Researcher: What surface does this nanobody cover? The target is an AAA+ ATPase domain-containing protein from core chlorophytes.

Target sequence: MAKRHIFVTGPPGVGKTTLCTAVAADLLRKGLCVTGFHTTEQRDSSGERTGFQVVTMDGKRGELARVKEAGAGPRVGKYLVNVPSFEALALPTLRKGQGLVVIDEVGKMELFSRGFFPAVRAVLDAPGAVVLGSVPVPRSGAAPLREVAEVTSRPDVEVVVVTRENRDRLVGELSDRLSGSLQALAPAQPTEQSA

Starting nanobody: QVQLQESGGGLVQAGGSLRVSCAASGRTSSIYLMAWFRQAPGKEREFLAAMDRDGNTVYGDSVRGRFTISRDYAKNSVDLQLDGLRPEDTAVYYCAALALTRSSTYLILNSYWGQGTQVTVSS

Folding the sequences together gives this model.
Amino acid sequence: MAKRHIFVTGPPGVGKTTLCTAVAADLLRKGLCVTGFHTTEQRDSSGERTGFQVVTMDGKRGELARVKEAGAGPRVGKYLVNVPSFEALALPTLRKGQGLVVIDEVGKMELFSRGFFPAVRAVLDAPGAVVLGSVPVPRSGAAPLREVAEVTSRPDVEVVVVTRENRDRLVGELSDRLSGSLQALAPAQPTEQSA
Amino acid sequence: QVQLQESGGGLVQAGGSLRVSCAASGRTSSIYLMAWFRQAPGKEREFLAAMDRDGNTVYGDSVRGRFTISRDYAKNSVDLQLDGLRPEDTAVYYCAALALTRSSTYLILNSYWGQGTQVTVSS
């Protein structure tokens, strides 16, 4: 099975989201279909991180999580996760199953959505889709996340380790590779018609 | 780079036990994670258990308490002890390894899979 899906991993702040969005922008410039979502930090006027947003590749934004001392719902550290907001924004972006699909990130916050991982699996299995996603870095001493182990073990997934040293050159390399994967899914153009 | 071979499958009666083993060979020092999956006819592949190189484990919900993953550190192999088997545990059991490798330009985590071993649980 060819490795047509790419997930990036690396420590927080290494630039995984920047890499995913830069590659997606390059594929959009090449006229390729891009769907999915990425995440961004939300900060107050003093620069303190107050939460996270989901940003769809067509520009819609909404809350993924925020710092909140009281409230019902799942938490990751000090962040209360807004599962309904995530589902309303992210899940529709995964249903097309064609072109480049950005999934940043298959992580702890997103996995509180019961519908999320089935949608990820469906996209990875879709014959017309190529996924560019991100997963949390594997950590020594911490149990692996089940869903991450499933994704990263797939024979059609390659996991690229992002470092501060390689992240800038990876944009071009991943763009070329993902463009090639998408072109390989398209019907062949007969060269005899051109000649 | 890494080759995986499952063994220990077979036919067993309901309520019985089996031990399946996954032997790794090749560049086994690069293995970061070993895992067990299963796939029954007509069903999606199901995660069962994984163990990292430090011995930390995680189990799938359907098998917690019945299956136990263990490692033979000298052989870089992992075993799955299957206890309290039921007919619905009938499946092909697959071993997988996630290993750190270097492509020509960057560091990657590659998955490697065995061919699977059949476990059949009769009533």
């Amino acid at each position: 099975m060819a490795k047509r899906h790419i997930f990036v991993t690396g420590p927080p702040g290494v630039g995984k989201t920047t890499l995913c969005t830069a590659v997606a922008a390059d594929l959009l410039r090449k006229g390729l279909c891009v769907t999915g979502f990425h995440t961004t930090e939300q900060r107050d006027s003093s620069g303190e991180r107050t939460g996270f947003q989901v940003v769809t590749m067509d520009g819609k934004r909404g809350e993924l999580a925020r710092v909140k001392e009281a409230g019902a719902g799942p938490r990751v550290g000090k962040y209360l996760v807004n599962v309904p907001s995530f589902e309303a924004l992210a899940l529709p972006t995964l249903r097309k199953g064609q072109g480049l699909v950005v999934i940043d990130e298959v992580g702890k916050m997103e996995l509180f959505s019961r519908g999320f991982f089935p949608a990820v699996r469906a996209v990875l299995d879709a014959p017309g889709a190529v996924v560019l996603g991100s997963v949390p870095v594997p950590r020594s001493g911490a149990a692996p996340l089940r869903e991450v182990a499933e994704v990263t073990s797939r024979p059609d997934v390659e996991v690229v380790v992002v470092t501060r040293e390689n992240r800038d050159r990876l944009v071009g390399e991943l763009s070329d590779r993902l463009s090639g994967s998408l072109q390989a899914l398209a019907p062949a153009q007969p060269t005899e018609q051109s000649a | 780079q890494v080759q995986l071979q499952e063994s220990g499958g077979g036919l067993v009666q309901a309520g019985g036990s089996l031990r399946v083993s996954c032997a790794a060979s090749g560049r086994t020092s690069s293995i970061y994670l070993m895992a067990w999956f299963r796939q029954a006819p007509g069903k999606e592949r199901e995660f069962l258990a994984a163990m990292d190189r430090d011995g930390n484990t995680v189990y799938g919900d359907s098998v917690r308490g019945r299956f136990t993953i263990s490692r033979d550190y000298a052989k870089n192999s992992v075993d799955l002890q299957l206890d309290g088997l039921r007919p619905e545990d009938t499946a092909v059991y697959y071993c997988a390894a996630l290993a750190l490798t270097r492509s020509s330009t960057y560091l990657i985590l590659n998955s490697y899979w065995g061919q699977g071993t059949q476990v059949t649980v009769s009533s």

Modeller: It covers a strand, two neighbouring helices and a loop. With each chain numbered sequentially, CDR3 residues Leu107 and Leu109 form backbone hydrogen bonds with the target's Val161 and Val159, while framework residues meet the helix running from Arg146 to Ser153. All structures and outcomes here are computed predictions of the interface, not measurements.

Researcher: Taking that design as the template, what does Y106H do in CDR3?

Modeller: It is predicted to be deleterious. Tyr106 rests against the target's Val160 and Leu170 and hydrogen-bonds to Arg177. Histidine gives no reliable binding pose, perhaps because its smaller, more polar ring covers that hydrophobic patch poorly.

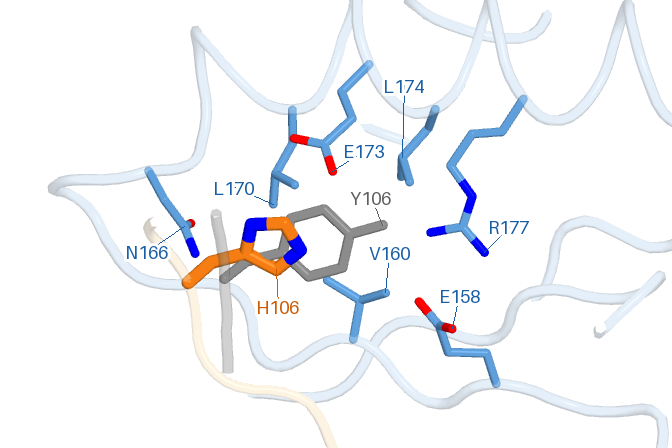
Y106H near target Val160, Leu170 and Arg177, with the old side chain gray, the new one orange and target residues blue. The close-ups each come from a single predicted structure, whose polar contacts are dashed; the text follows the consensus of the predictions, so the two can differ.

Researcher: And S111E, further along CDR3?

Modeller: The modelled interface deteriorates. Ser111 touches the target's Ser153 and hydrogen-bonds to the backbone of Arg154. Glutamate cannot donate that bond, which may contribute, though the variant's placement is too uncertain to tell.

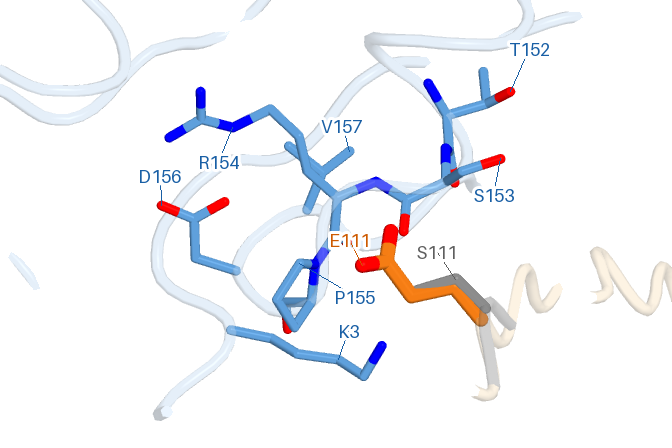
S111E laid onto the earlier design's pose, near target Ser153 and Arg154.

Researcher: What about Y32H/V58S?

Modeller: Predicted affinity decreases. In CDR1, Tyr32 lies against the target's Pro138, and in CDR2, Val58 grazes Pro144. Both replacements offer less nonpolar surface to these prolines, but with no dependable model of the pair, neither can be singled out.

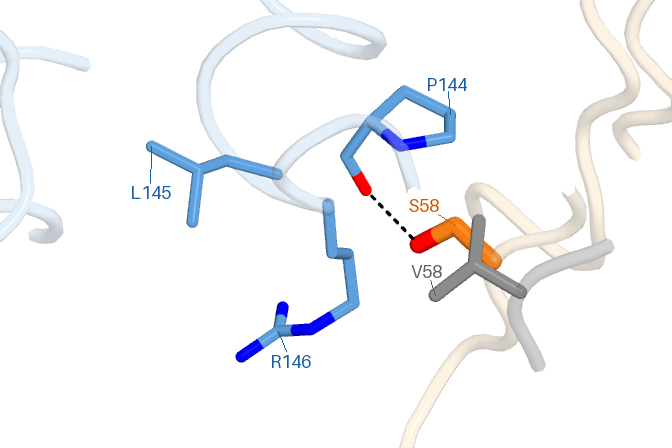
V58S beside target Pro144, Leu145 and Arg146.

Researcher: How does Y106V fare?

Modeller: This change is predicted to be deleterious, and the binder finds no convincing position. Valine is hydrophobic, but probably too short to span the target's Val160 and Leu170, and it cannot hydrogen-bond to Arg177.

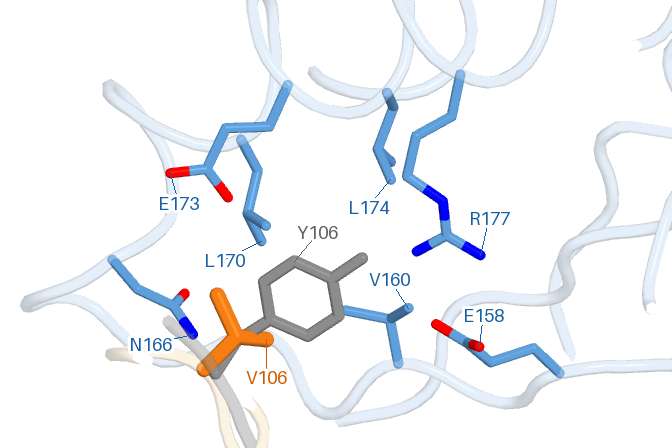
Y106V near target Val160, Leu170 and Arg177.

Researcher: What happens with S111R?

Modeller: Predicted affinity falls. Serine's contacts with the target's Ser153 and Arg154 give way to an unresolved pose. Since both charges fare poorly, this site may disfavor charged side chains.

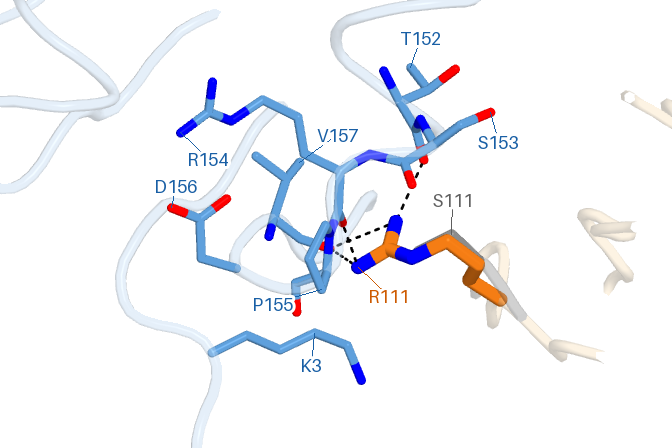
S111R near target Lys3, Ser153 and Arg154.

Researcher: And N56I in CDR2?

Modeller: The modelled interface worsens. Asn56 touches Ala143 in the target's loop. Isoleucine might seem a good partner for alanine, but the complex is no longer modelled reliably, and the contacts don't explain why.

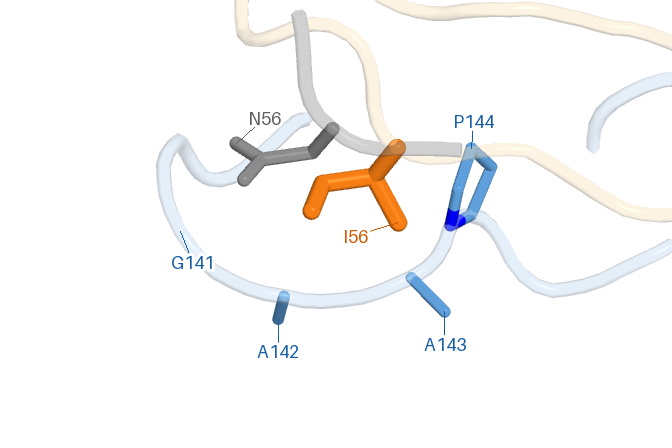
N56I beside the target loop from Gly141 to Pro144.

Researcher: What does Y106R/I108R do?

Modeller: The pair is predicted to be deleterious, with no trustworthy pose. It removes both the tyrosine ring and Ile108, which lies along the target's Glu158, Val159 and Val160. Arginines could pair with nearby glutamates, but would also bring positive charge close to the target's Arg177.

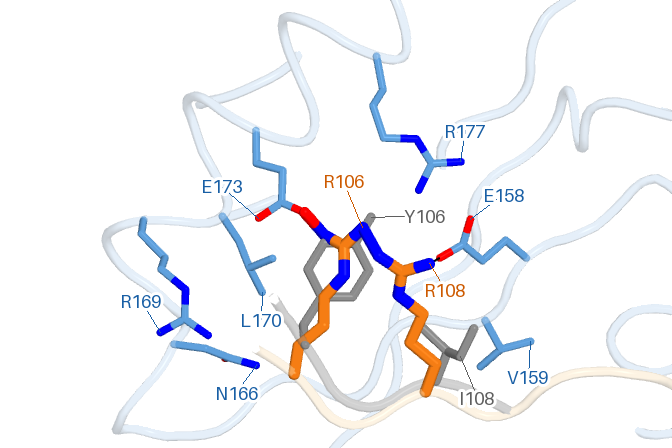
Y106R/I108R near target Glu158, Leu170, Glu173 and Arg177.

Researcher: How about A50L in CDR2?

Modeller: Predicted affinity drops. Ala50 has no consistent contact with the target, and the leucine variant has no settled placement. The extra bulk may crowd neighbouring binder residues, but that is a guess.

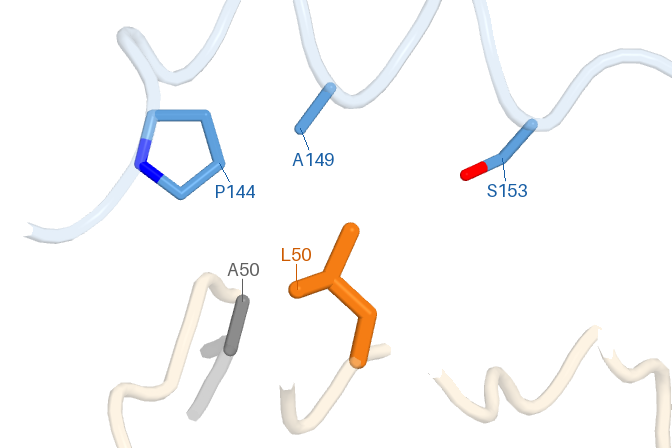
A50L with target Pro144, Ala149 and Ser153.

Researcher: And V58L/L107R?

Modeller: The modelled interface deteriorates and the pose becomes uncertain. Val58 only brushes the target's Pro144, whereas Leu107 meets Val161 through both backbone and side chain. Arginine could keep the backbone bond but is a poorer partner for valine. Either change could be responsible.

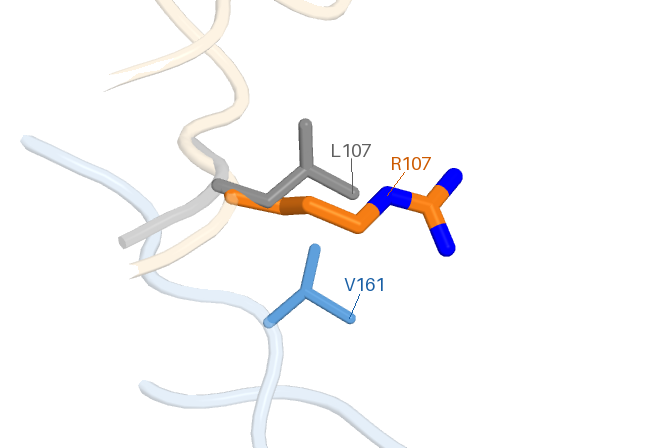
L107R beside target Val161.

Researcher: What comes of L33Y/I108S?

Modeller: Predicted affinity increases greatly, and this becomes the template. In CDR1, Leu33 simply touches the target's Ala149. Tyr33 keeps that contact and adds hydrogen bonds to Thr152, Ser153 and the Ala149 backbone. Ser108 gives up isoleucine's contacts with Val159 and Val160 but hydrogen-bonds to Glu158. Both new hydroxyls find polar partners, which plausibly explains the gain, though their shares cannot be separated.

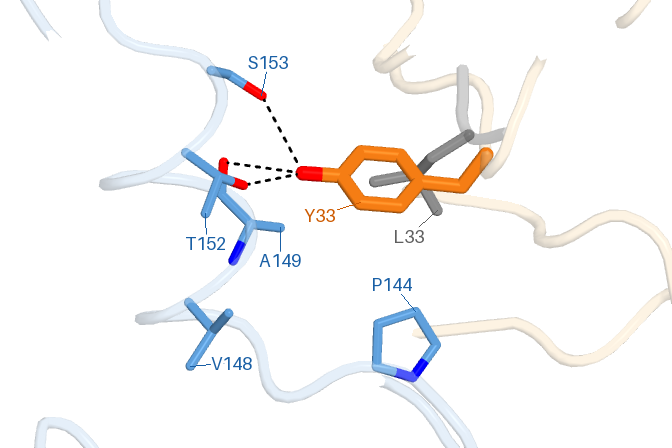
L33Y near target Ala149, Thr152 and Ser153.

Researcher: On that template, what does L98N do in CDR3?

Modeller: It is predicted to be strongly deleterious. Leu98 sits against the target's Thr152, and asparagine yields no credible pose. A polar amide may be a poor substitute for leucine's nonpolar contact, or may disturb CDR3 itself.

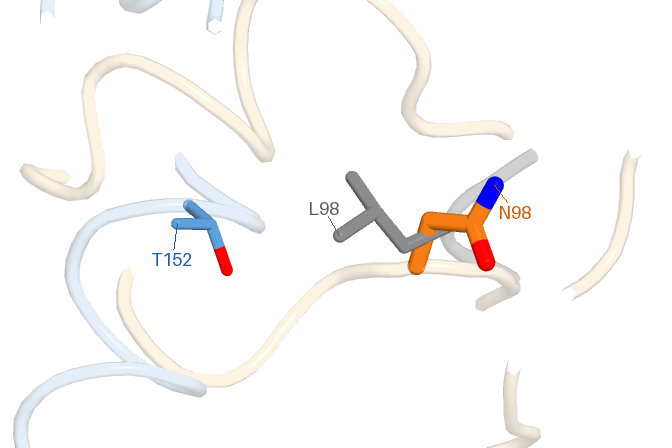
L98N laid onto the earlier design's pose, beside target Thr152.

Researcher: And N56S/Y106F?

Modeller: The modelled interface deteriorates sharply. Ser56 touches the target's Ala142 and Ala143, as Asn56 does in this template. Phe106 stays against Val160 and Leu170 and adds Glu173, but loses the hydrogen bond to Arg177. The binder's Phe47 also loses contact with the target's Glu150. The missing hydroxyl is a plausible cause, although this trial doesn't isolate it.

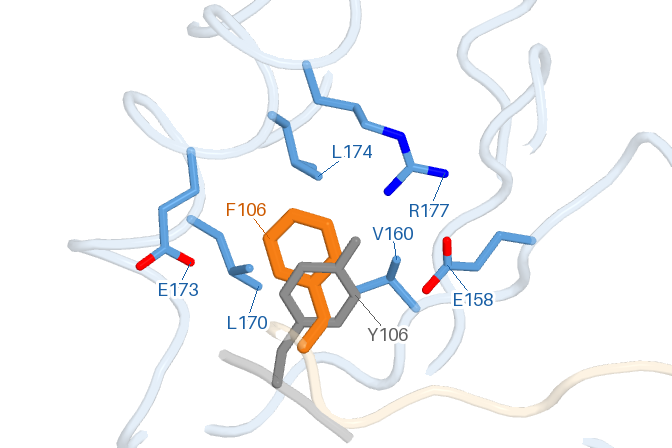
Y106F near target Val160, Leu170, Glu173 and Arg177.

Researcher: What about Y106Q/S108Y?

Modeller: Predicted affinity decreases markedly, and the binder cannot be placed with confidence. Glutamine removes the ring from the target's Val160 and Leu170, while a bulky tyrosine replaces the serine bonded to Glu158. Either could unsettle CDR3 along the strand.

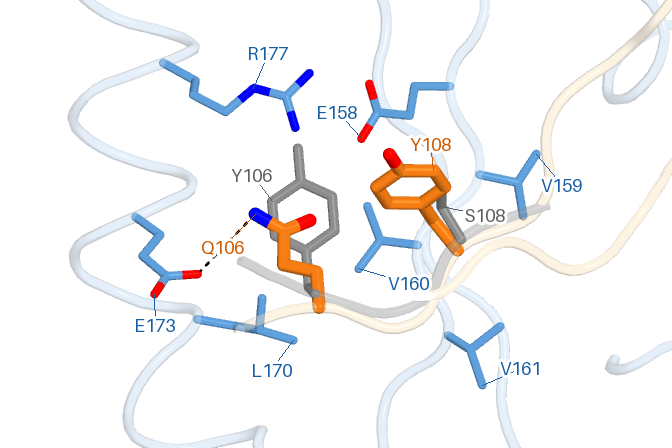
Y106Q/S108Y near target Glu158, Val160, Leu170 and Arg177.

Researcher: How does Y106V behave on the current template?

Modeller: Here it is predicted to be highly deleterious. Val106 makes only glancing contact with the target's Glu158 and Glu173, and tyrosine's contacts with Val160, Leu170 and Arg177 are gone. That supports the idea that this position needs reach as well as hydrophobicity.

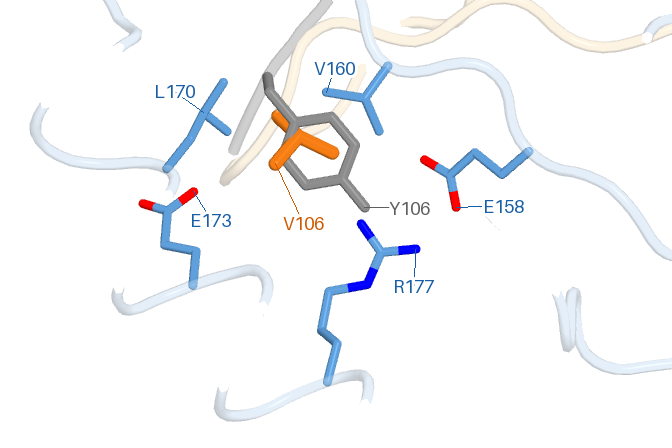
Y106V with target Glu158, Val160, Leu170, Glu173 and Arg177.

Researcher: And N56L/V58I?

Modeller: The modelled interface worsens substantially. In the template, Asn56 meets the target's Ala142 and Ala143, and Val58 meets Arg146. No reliable pose emerges for the variant. This loop may not accommodate added hydrophobic bulk, but the contacts don't establish that.

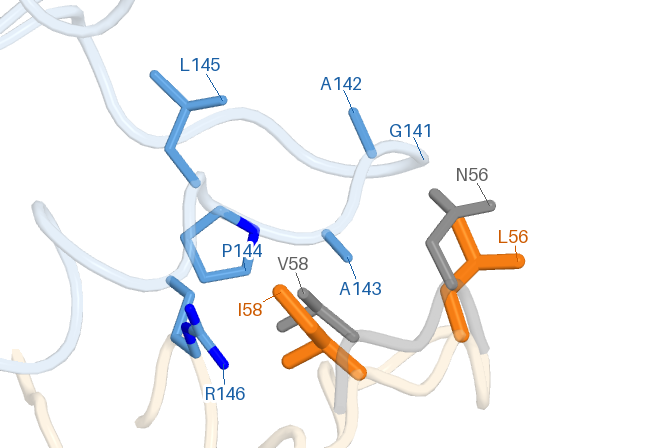
N56L/V58I beside target residues Gly141 to Arg146.

Researcher: What does S111W do?

Modeller: It is predicted to be strongly beneficial, and the change is kept. Ser111 touches the target's Ser153 and, in this template, bonds to its backbone. Trp111 spreads over Ala149, Thr152 and Ser153 and hydrogen-bonds to Thr152. The binder's Tyr33 loses its Ala149 contacts and its bond to Thr152 but reaches Pro138, while Leu109 gains the target's Thr9. The indole seems to suit this helix by offering a broad, uncharged face plus a hydrogen-bond donor.

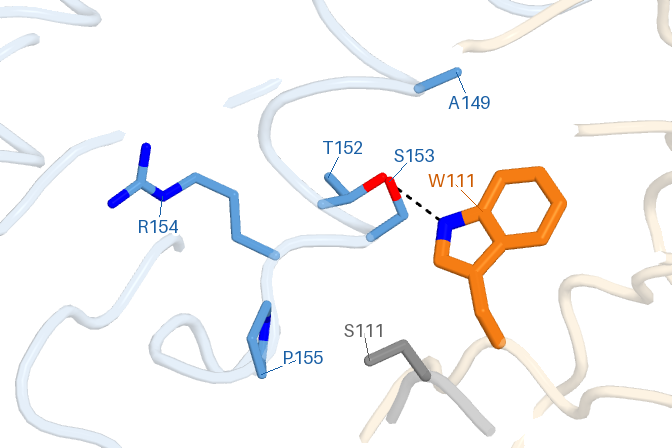
S111W near target Ala149, Thr152 and Ser153.

Researcher: Which design is best overall?

Modeller: The one carrying L33Y/I108S/S111W. Its interface is confidently modelled, and its predicted affinity is far above that of the start.

Final nanobody: QVQLQESGGGLVQAGGSLRVSCAASGRTSSIYYMAWFRQAPGKEREFLAAMDRDGNTVYGDSVRGRFTISRDYAKNSVDLQLDGLRPEDTAVYYCAALALTRSSTYLSLNWYWGQGTQVTVSS

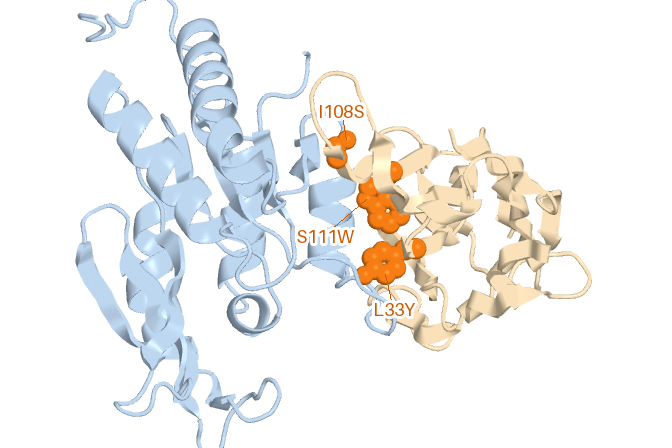
The final complex, with the target pale blue, the binder pale orange and side chains that differ from the start as orange spheres.

Researcher: So what does this target want from a binder?

Modeller: The predictions favor a CDR3 paired with the target's strand, with Leu107 and Leu109 supplying backbone bonds and nonpolar contact to Val161 and Val159. They favor tyrosine at 106, lying across the target's Val160 and the helix from Leu170 to Arg177. Every variant replacing it fares worse, although its hydrogen bond to Arg177 is absent from the final model.

On the other helix, they favor tryptophan at 111 against Ala149, Thr152 and Ser153, supported by the binder's Phe37, Phe47 and Trp113 and a salt bridge from its Asp61 to the target's Arg146. The binder's Tyr32 and Tyr33 offer rings to the target's Pro138, with Tyr33 also reaching Pro144. Serine at 108 is favored only as tested alongside Tyr33, and shows no steady target contact in the final model.

The predictions argue against charge at 111, a smaller side chain at 106, asparagine at 98, and larger aliphatic residues at 50 or 56.